The target is a DUF3870 domain-containing protein from Thermodesulfobacteriota: MEEKERQRKIYKPRPGTLIFCGNSRLPENVTAKHVFGYFSVELEVDPVDFKIIDASCTLLPSLGEKVLLNALIGYEVEEGIESAVNEIEGRFFSTTKRAIIAAIEDAYRRYTDYLKEKGVDRE

The starting nanobody, numbered sequentially rather than by an antibody scheme: QVQLVESGGGLVQAGGSLRLSCAASGITVGDSSMAWYRQDPGKQRALVARILKNGFLLYDDSVKGRFTISRDNAKNTVHLQMNSLKPEDTAVYYCNARDFKVRAEYWGQGTQVTVSS

Predicted structure:
Amino acid sequence: MEEKERQRKIYKPRPGTLIFCGNSRLPENVTAKHVFGYFSVELEVDPVDFKIIDASCTLLPSLGEKVLLNALIGYEVEEGIESAVNEIEGRFFSTTKRAIIAAIEDAYRRYTDYLKEKGVDRE
Amino acid sequence: QVQLVESGGGLVQAGGSLRLSCAASGITVGDSSMAWYRQDPGKQRALVARILKNGFLLYDDSVKGRFTISRDNAKNTVHLQMNSLKPEDTAVYYCNARDFKVRAEYWGQGTQVTVSS
Repeated sequence: MEEKERQRKIYKPRPGTLIFCGNSRLPENVTAKHVFGYFSVELEVDPVDFKIIDASCTLLPSLGEKVLLNALIGYEVEEGIESAVNEIEGRFFSTTKRAIIAAIEDAYRRYTDYLKEKGVDRE
Repeated sequence: QVQLVESGGGLVQAGGSLRLSCAASGITVGDSSMAWYRQDPGKQRALVARILKNGFLLYDDSVKGRFTISRDNAKNTVHLQMNSLKPEDTAVYYCNARDFKVRAEYWGQGTQVTVSS
């Protein structure tokens, strides 16, 4: 895990992929310095078909992260977001549940803003 | 029980038009990601057009400007308007629906489109 994980962290994502980052505020738990306690989600997205190629998050234990990533990777962004929200709603029983969902929805907003900026056709 | 039923395929001369329809039951097209795929003999199904739940439209580059995907939420149907048809558009076309809540994907039985030169 260590050697292979280090090698994967060195390798760049596929050229031309998009990164959509969503953030949310964690429950009040920070020390005297209120710089930030954010939950963050990052989605690496293929710009041609908008499938989620890879994803990562902060501040989530490794089991929870695996569940989240399995719900996201391989789906188009909107599909992956709904899949992940449904998984978290049904399976996560923690004080951070709302923060995780909020970060995922923030990443979705970044994605929809990108689509509007690029003039992607709408119905 | 989800069912997708395609119609509107057939034989058409190059430069002509066809309109494919997909009638859905057991799923609400307005709450789903709906798509048209095509399959050539010996190949895997390839995306032609998709309408996302949020209303954005995705097209394969080969059909942009010629094909238009749309949905009628009141009739629970999805359509593919195919204009300026070319012989290379010949394929079986499938309606596809994805339900994210249950992580399920549904397919119609397909409709043949044949474009003669």

Every structure here, and every gain, loss or tie, is computed rather than measured.

What happens when the nanobody takes G55T and L58Y in CDR2, along with F100S in CDR3? The combination is predicted to be harmful. In the parent sequence, G55 makes a backbone hydrogen bond to target E123, L58 rests on target F50, and F100 lies against target E79 and E82. Serine offers much less packing surface than phenylalanine, but the candidate cannot be placed reliably and no single substitution can be blamed.

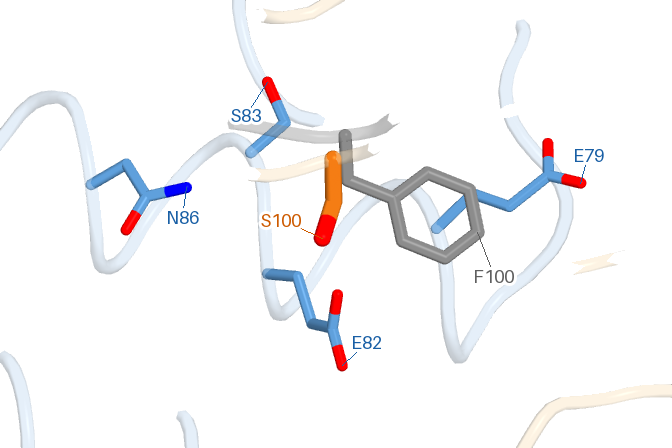
F100S overlaid on the parent's pose near target E79, E82, S83 and N86, with the old side chain gray, the new one orange and target residues blue. The close-ups each come from a single predicted structure, whose polar contacts are dashed; a bond that most other predictions lack is treated as absent in the text.

How does CDR2 respond to R50Y, K53N and N54D? This candidate comes out far behind in the prediction. Binder K53 had a salt bridge to target E82, and N54 hydrogen-bonded to target E78, Y108 and R122. Removing two positive charges and adding a negative one plausibly suits this acidic surface poorly.

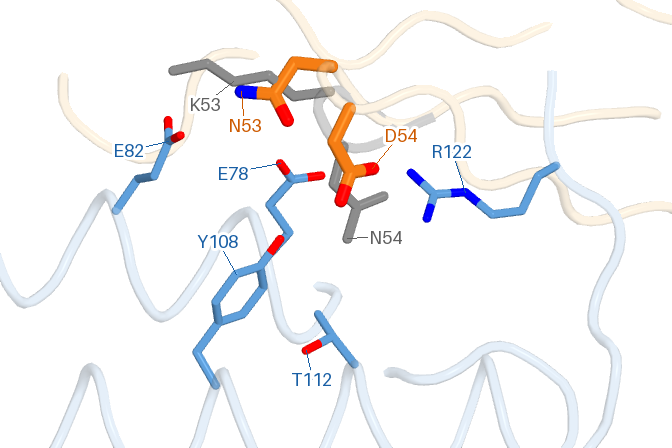
N54D and K53N overlaid near target E78, E82, Y108 and R122.

What does L57G do by itself in CDR2? It is predicted to be harmful. The leucine packed along target D121, R122 and E123, and its backbone paired with D121. Glycine can still make backbone bonds, but it gives up the packing and adds flexibility, which may matter in this pose.

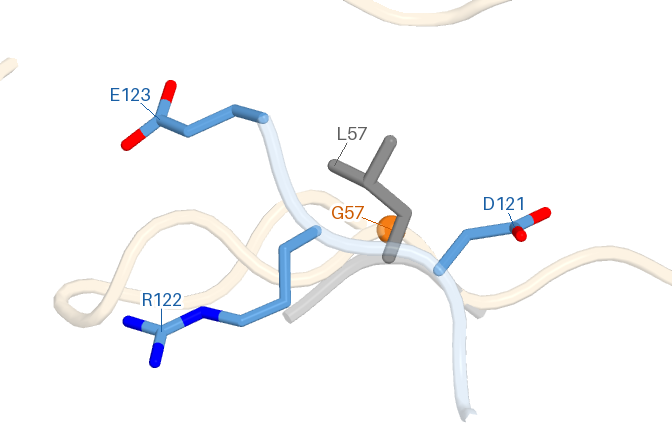
L57G overlaid near target D121, R122 and E123.

And G55N alone? The prediction puts it far behind, with no dependable pose. Binder G55 bonded to target E123 through its backbone, which asparagine also has, so that contact does not explain the loss.

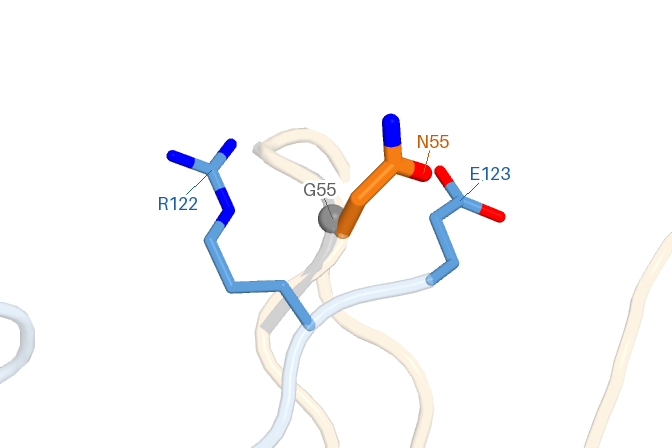
G55N overlaid near target R122 and E123.

What about an aromatic ring there, with G55Y? This comes out behind too, though by less. The fate of the bond to target E123 is uncertain, but since bulky tyrosine fares better than asparagine, size alone is an unlikely explanation.

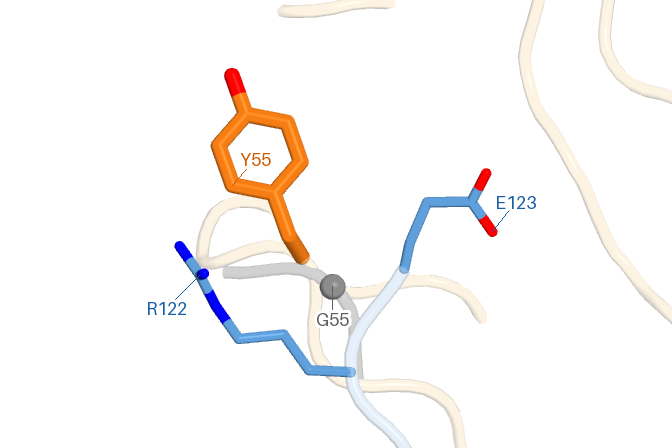
G55Y with target R122 and E123.

Where do I51N, G55W and F56N, all in CDR2, leave the design? They are predicted to be very harmful. Binder I51 leaned on target E123, while F56 nestled among target L115, K116, V120 and R122. Two hydrophobic side chains become small polar ones, probably a poor trade, though the tryptophan may also contribute.

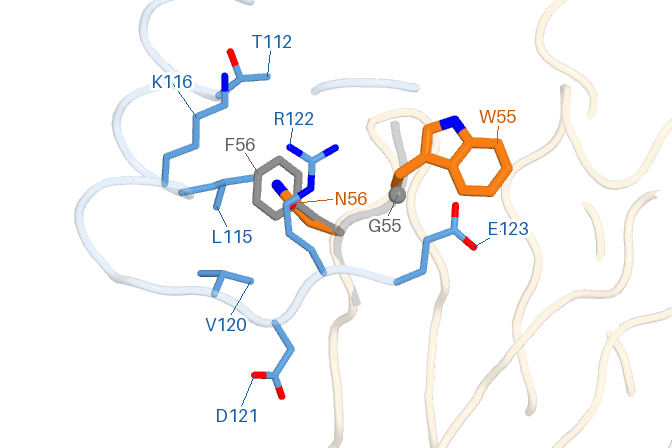
F56N and G55W overlaid near target L115, K116, V120, R122 and E123.

What if G55Y is joined by F56Y and, in CDR3, K101L? The candidate falls far behind in the prediction. Tyrosine preserves the binder's ring at 56, and K101 only grazed target N86. G55Y was already costly alone, but the parent's contacts do not account for the further drop.

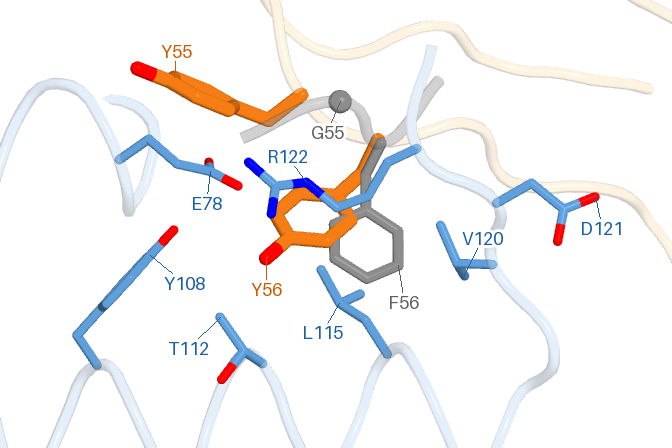
F56Y and G55Y with target E78, L115, V120 and R122.

How do R50H, F56L and K101L fare together? They are predicted to be harmful, and the docking is uncertain. Binder R50 and K101 hardly reached the target, yet their charges may complement it from a distance. Leucine at 56 also offers target L115 less surface than a ring does.

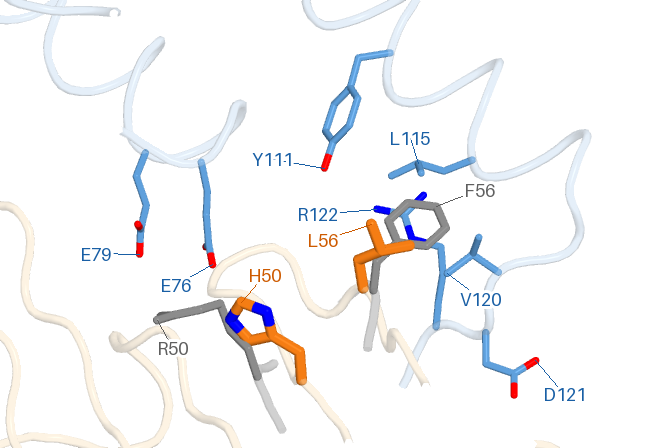
F56L and R50H with target E76, E79, L115 and V120.

Does it matter which basic residue sits at CDR3 position 98, as in R98K? The lysine comes out ahead in the prediction. Arginine formed a salt bridge with target E79, whereas lysine pairs with target E76, and the pose shifts. Binder S33 moves its hydrogen bond from target E79 to E78, and binder L47 and R50 reach target V48. Binder K53 loses its bridge to target E82, and N54 its backbone bond to target E78. The benefit seems to lie in the new seating as a whole. This candidate becomes the parent sequence.

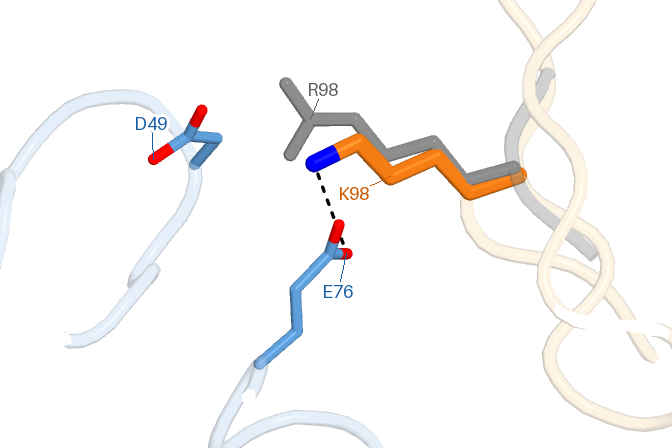
R98K near target D49 and E76, with the old binder laid onto the new pose.

What follows from K53S and G55F in CDR2 with R103D in CDR3? The predicted harm is large. Binder K53 packed on target E78, and R103 now had a salt bridge to target E79. Aspartate would replace that attraction with repulsion, a likely contributor, although it is not tested alone.

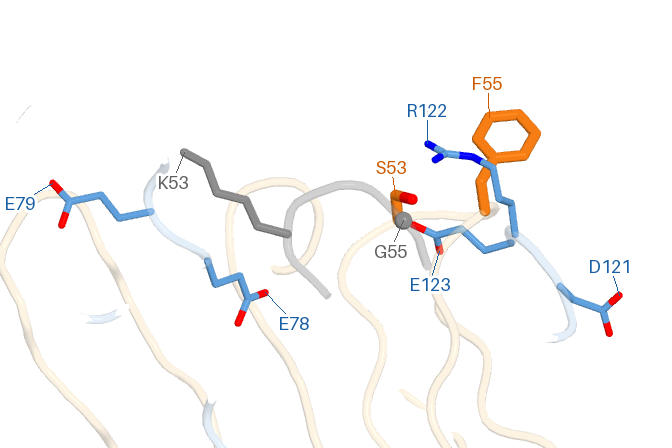
G55F and K53S overlaid near target E78, E79, R122 and E123.

How about S33K in CDR1, combined with G55N and F56I? This candidate lands far behind in the prediction. Binder S33 hydrogen-bonded to target E78, where a long lysine might not fit, and F56 covered target L115, K116 and R122. G55N had also fared badly alone, so there are several suspects.

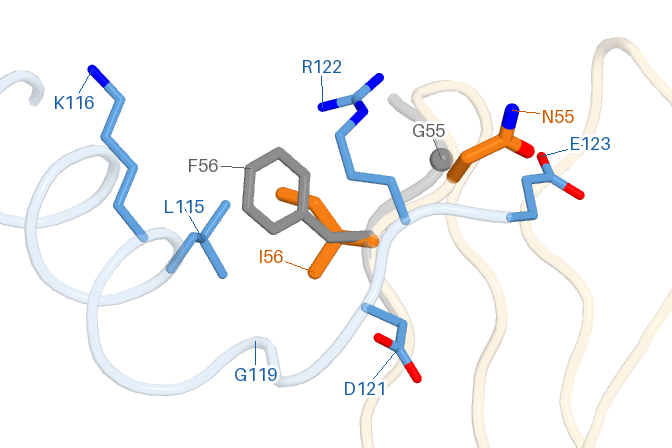
F56I and G55N overlaid near target L115, K116, R122 and E123.

What do K53V, G55R and F56Y do to CDR2? Together they are predicted to be helpful. Binder V53 keeps the packing and backbone bond to target E78, so these need no lysine. R55 retains the backbone bond to target E123, and its charge may suit the acidic tail. Y56 holds the old ring's contacts and adds target G119, while L57 loses touch with target R122. Credit cannot be divided, and all three join the parent sequence.

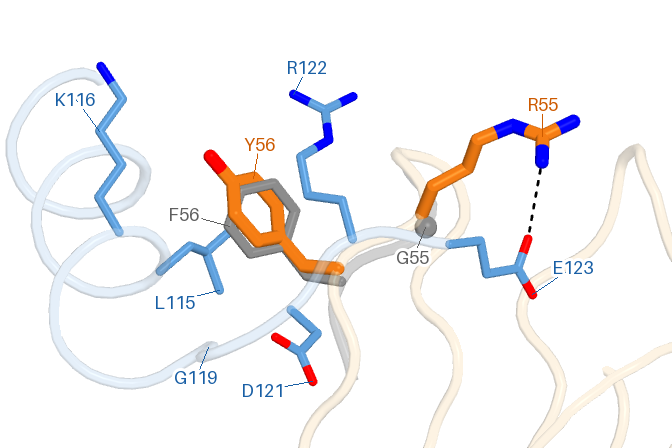
F56Y and G55R with target L115, K116, G119, R122 and E123.

What comes of shrinking three CDR2 side chains with L52V, R55G and L57G? The set is predicted to be harmless, though no better. Binder V52 keeps target E78 and L115 but loses F50. The backbone bonds slide by one residue, binder 55 from target E123 to R122 and binder 57 from D121 to V120, and binder Y59 gains packing on target V120. This adjustment may be why L57G is tolerated here. The parent sequence stays.

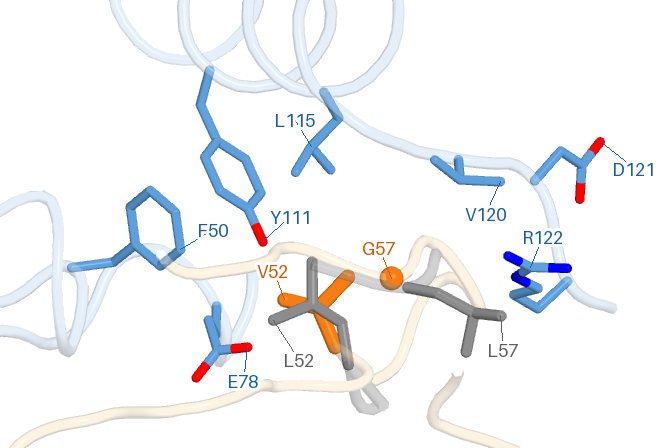
L52V and L57G with target F50, E78, L115 and V120.

And R55K and L58S in CDR2, with F100K in CDR3? They come out far behind in the prediction. Binder L58 packed on target F50 and K118, and F100 spread over target E76, E78 and E79. Lysine might seem a natural partner for glutamates, but any attraction apparently fails to offset the other changes, including the lost hydrophobic packing.

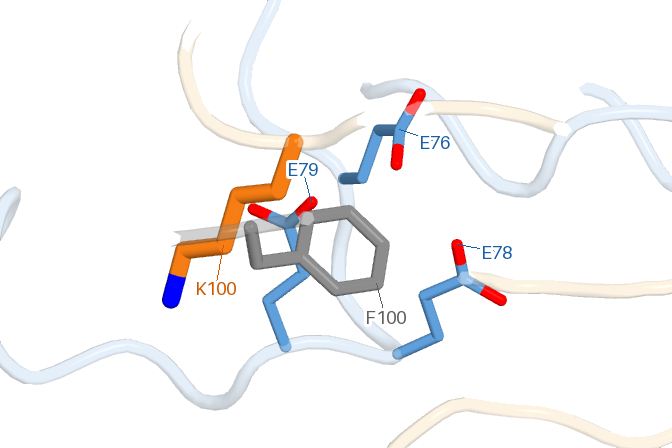
F100K with target E76, E78 and E79.

What is the effect of G30S in CDR1 with L52V and N54Q in CDR2? The prediction puts this candidate ahead. Binder S30 makes no lasting contact, and V52 preserves packing on target F50, E78 and L115. Where N54 had a backbone bond to target R122, the longer Q54 hydrogen-bonds to target Y111 and the E78 backbone, and packs on Y111 and L115. That reach is a plausible source of the gain, though it is not isolated. All three are carried forward.

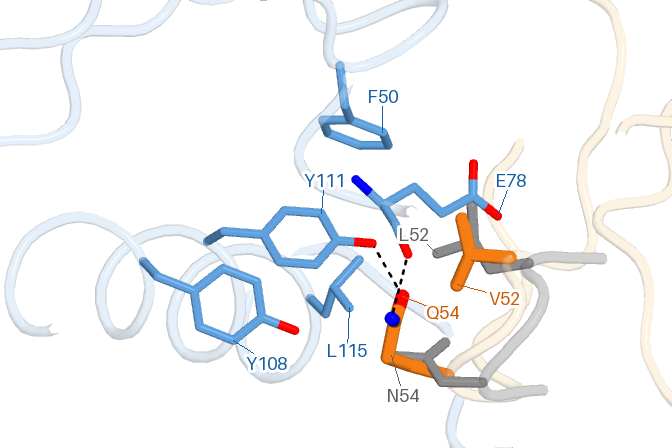
L52V and N54Q with target F50, E78, Y111 and L115.

How does the new parent sequence take V52T, Q54L and the reversion K98R? These are predicted to be very harmful. Threonine brings a hydroxyl toward target F50 and L115, leucine cannot make glutamine's side-chain hydrogen bonds, and arginine replaces the lysine paired with target E76. Any of these could explain the lack of a settled pose.

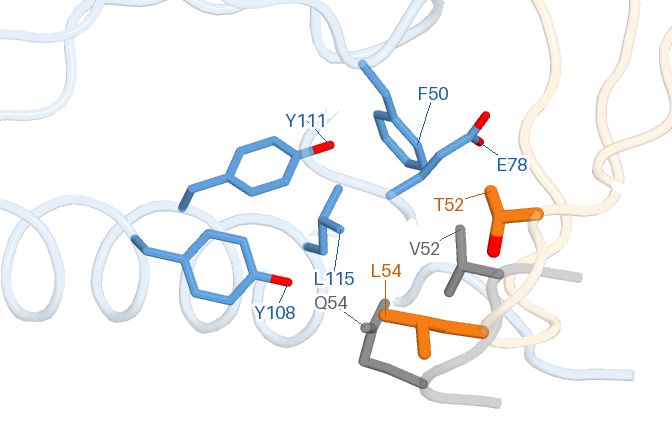
Q54L and V52T with target F50, E78, Y111 and L115.

Are I51L, Y56I and F100V, each introducing an aliphatic side chain, even exchanges? The candidate finishes far behind in the prediction. Binder I51 only brushed target E78, but Y56 covered target L115, K116, G119 and D121, and F100 lay across three glutamates. Branched side chains probably cannot reproduce the broad faces of those rings.

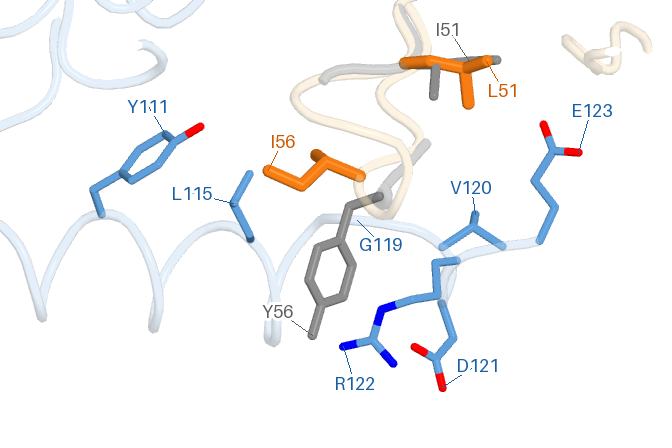
Y56I and I51L overlaid near target L115, G119, V120 and D121.

What does R103I do on its own in CDR3? It is predicted to be very harmful. The arginine made a salt bridge to target E79 and a hydrogen bond to target S83. Isoleucine's side chain can do neither, which suggests that these polar contacts help anchor the loop.

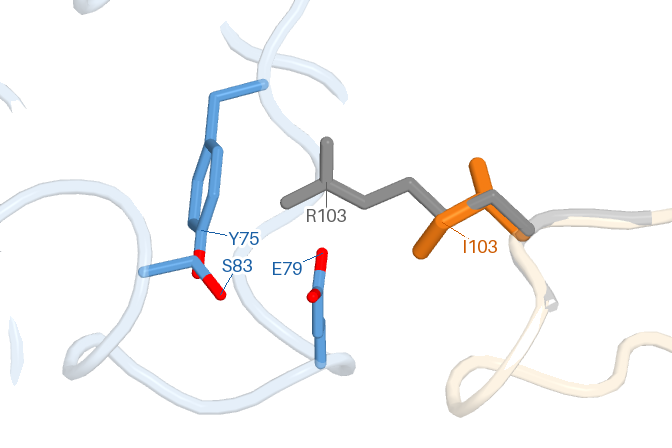
R103I overlaid near target Y75, E79 and S83.

The best design carries G30S, L52V, K53V, N54Q, G55R, F56Y and R98K. It comes out far ahead of the start in the prediction, with a moderately confident interface: QVQLVESGGGLVQAGGSLRLSCAASGITVSDSSMAWYRQDPGKQRALVARIVVQRYLLYDDSVKGRFTISRDNAKNTVHLQMNSLKPEDTAVYYCNAKDFKVRAEYWGQGTQVTVSS

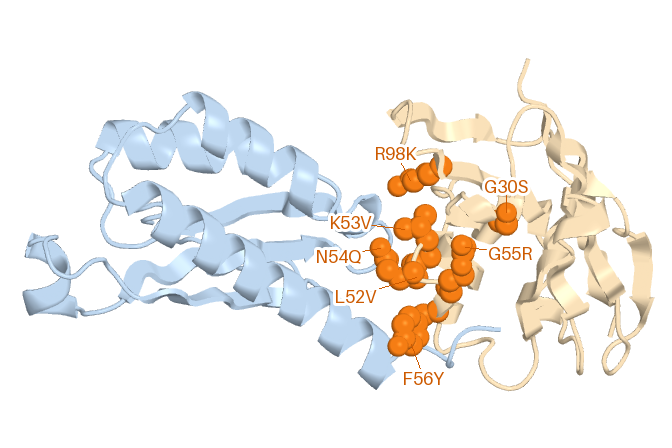
The final complex, target pale blue and binder pale orange, with side chains that differ from the start as orange spheres.

Against the target's acidic stretch, the predictions favor lysine at binder 98 for target E76, arginine at 103 for E79 and S83, and phenylalanine at 100 lying across the glutamates. These are the clearest lessons at 98 and 103, where single substitutions were tested. Support for the other side chains comes mostly from combinations and modelled contacts.

Around target F50, Y111 and L115, the predictions favor hydrophobic residues at binder 52 and 58, glutamine at 54 and an aromatic ring at 56. Binder S33 and the backbone of 53 hold target E78, while the backbone of 57 pairs with the target's tail. Position 55 depends on context, with glycine and arginine the only residues found in well-placed candidates. The predictions argue against adding negative charge near the glutamates, stripping the rings from 56 or 100, and removing the arginine at 103.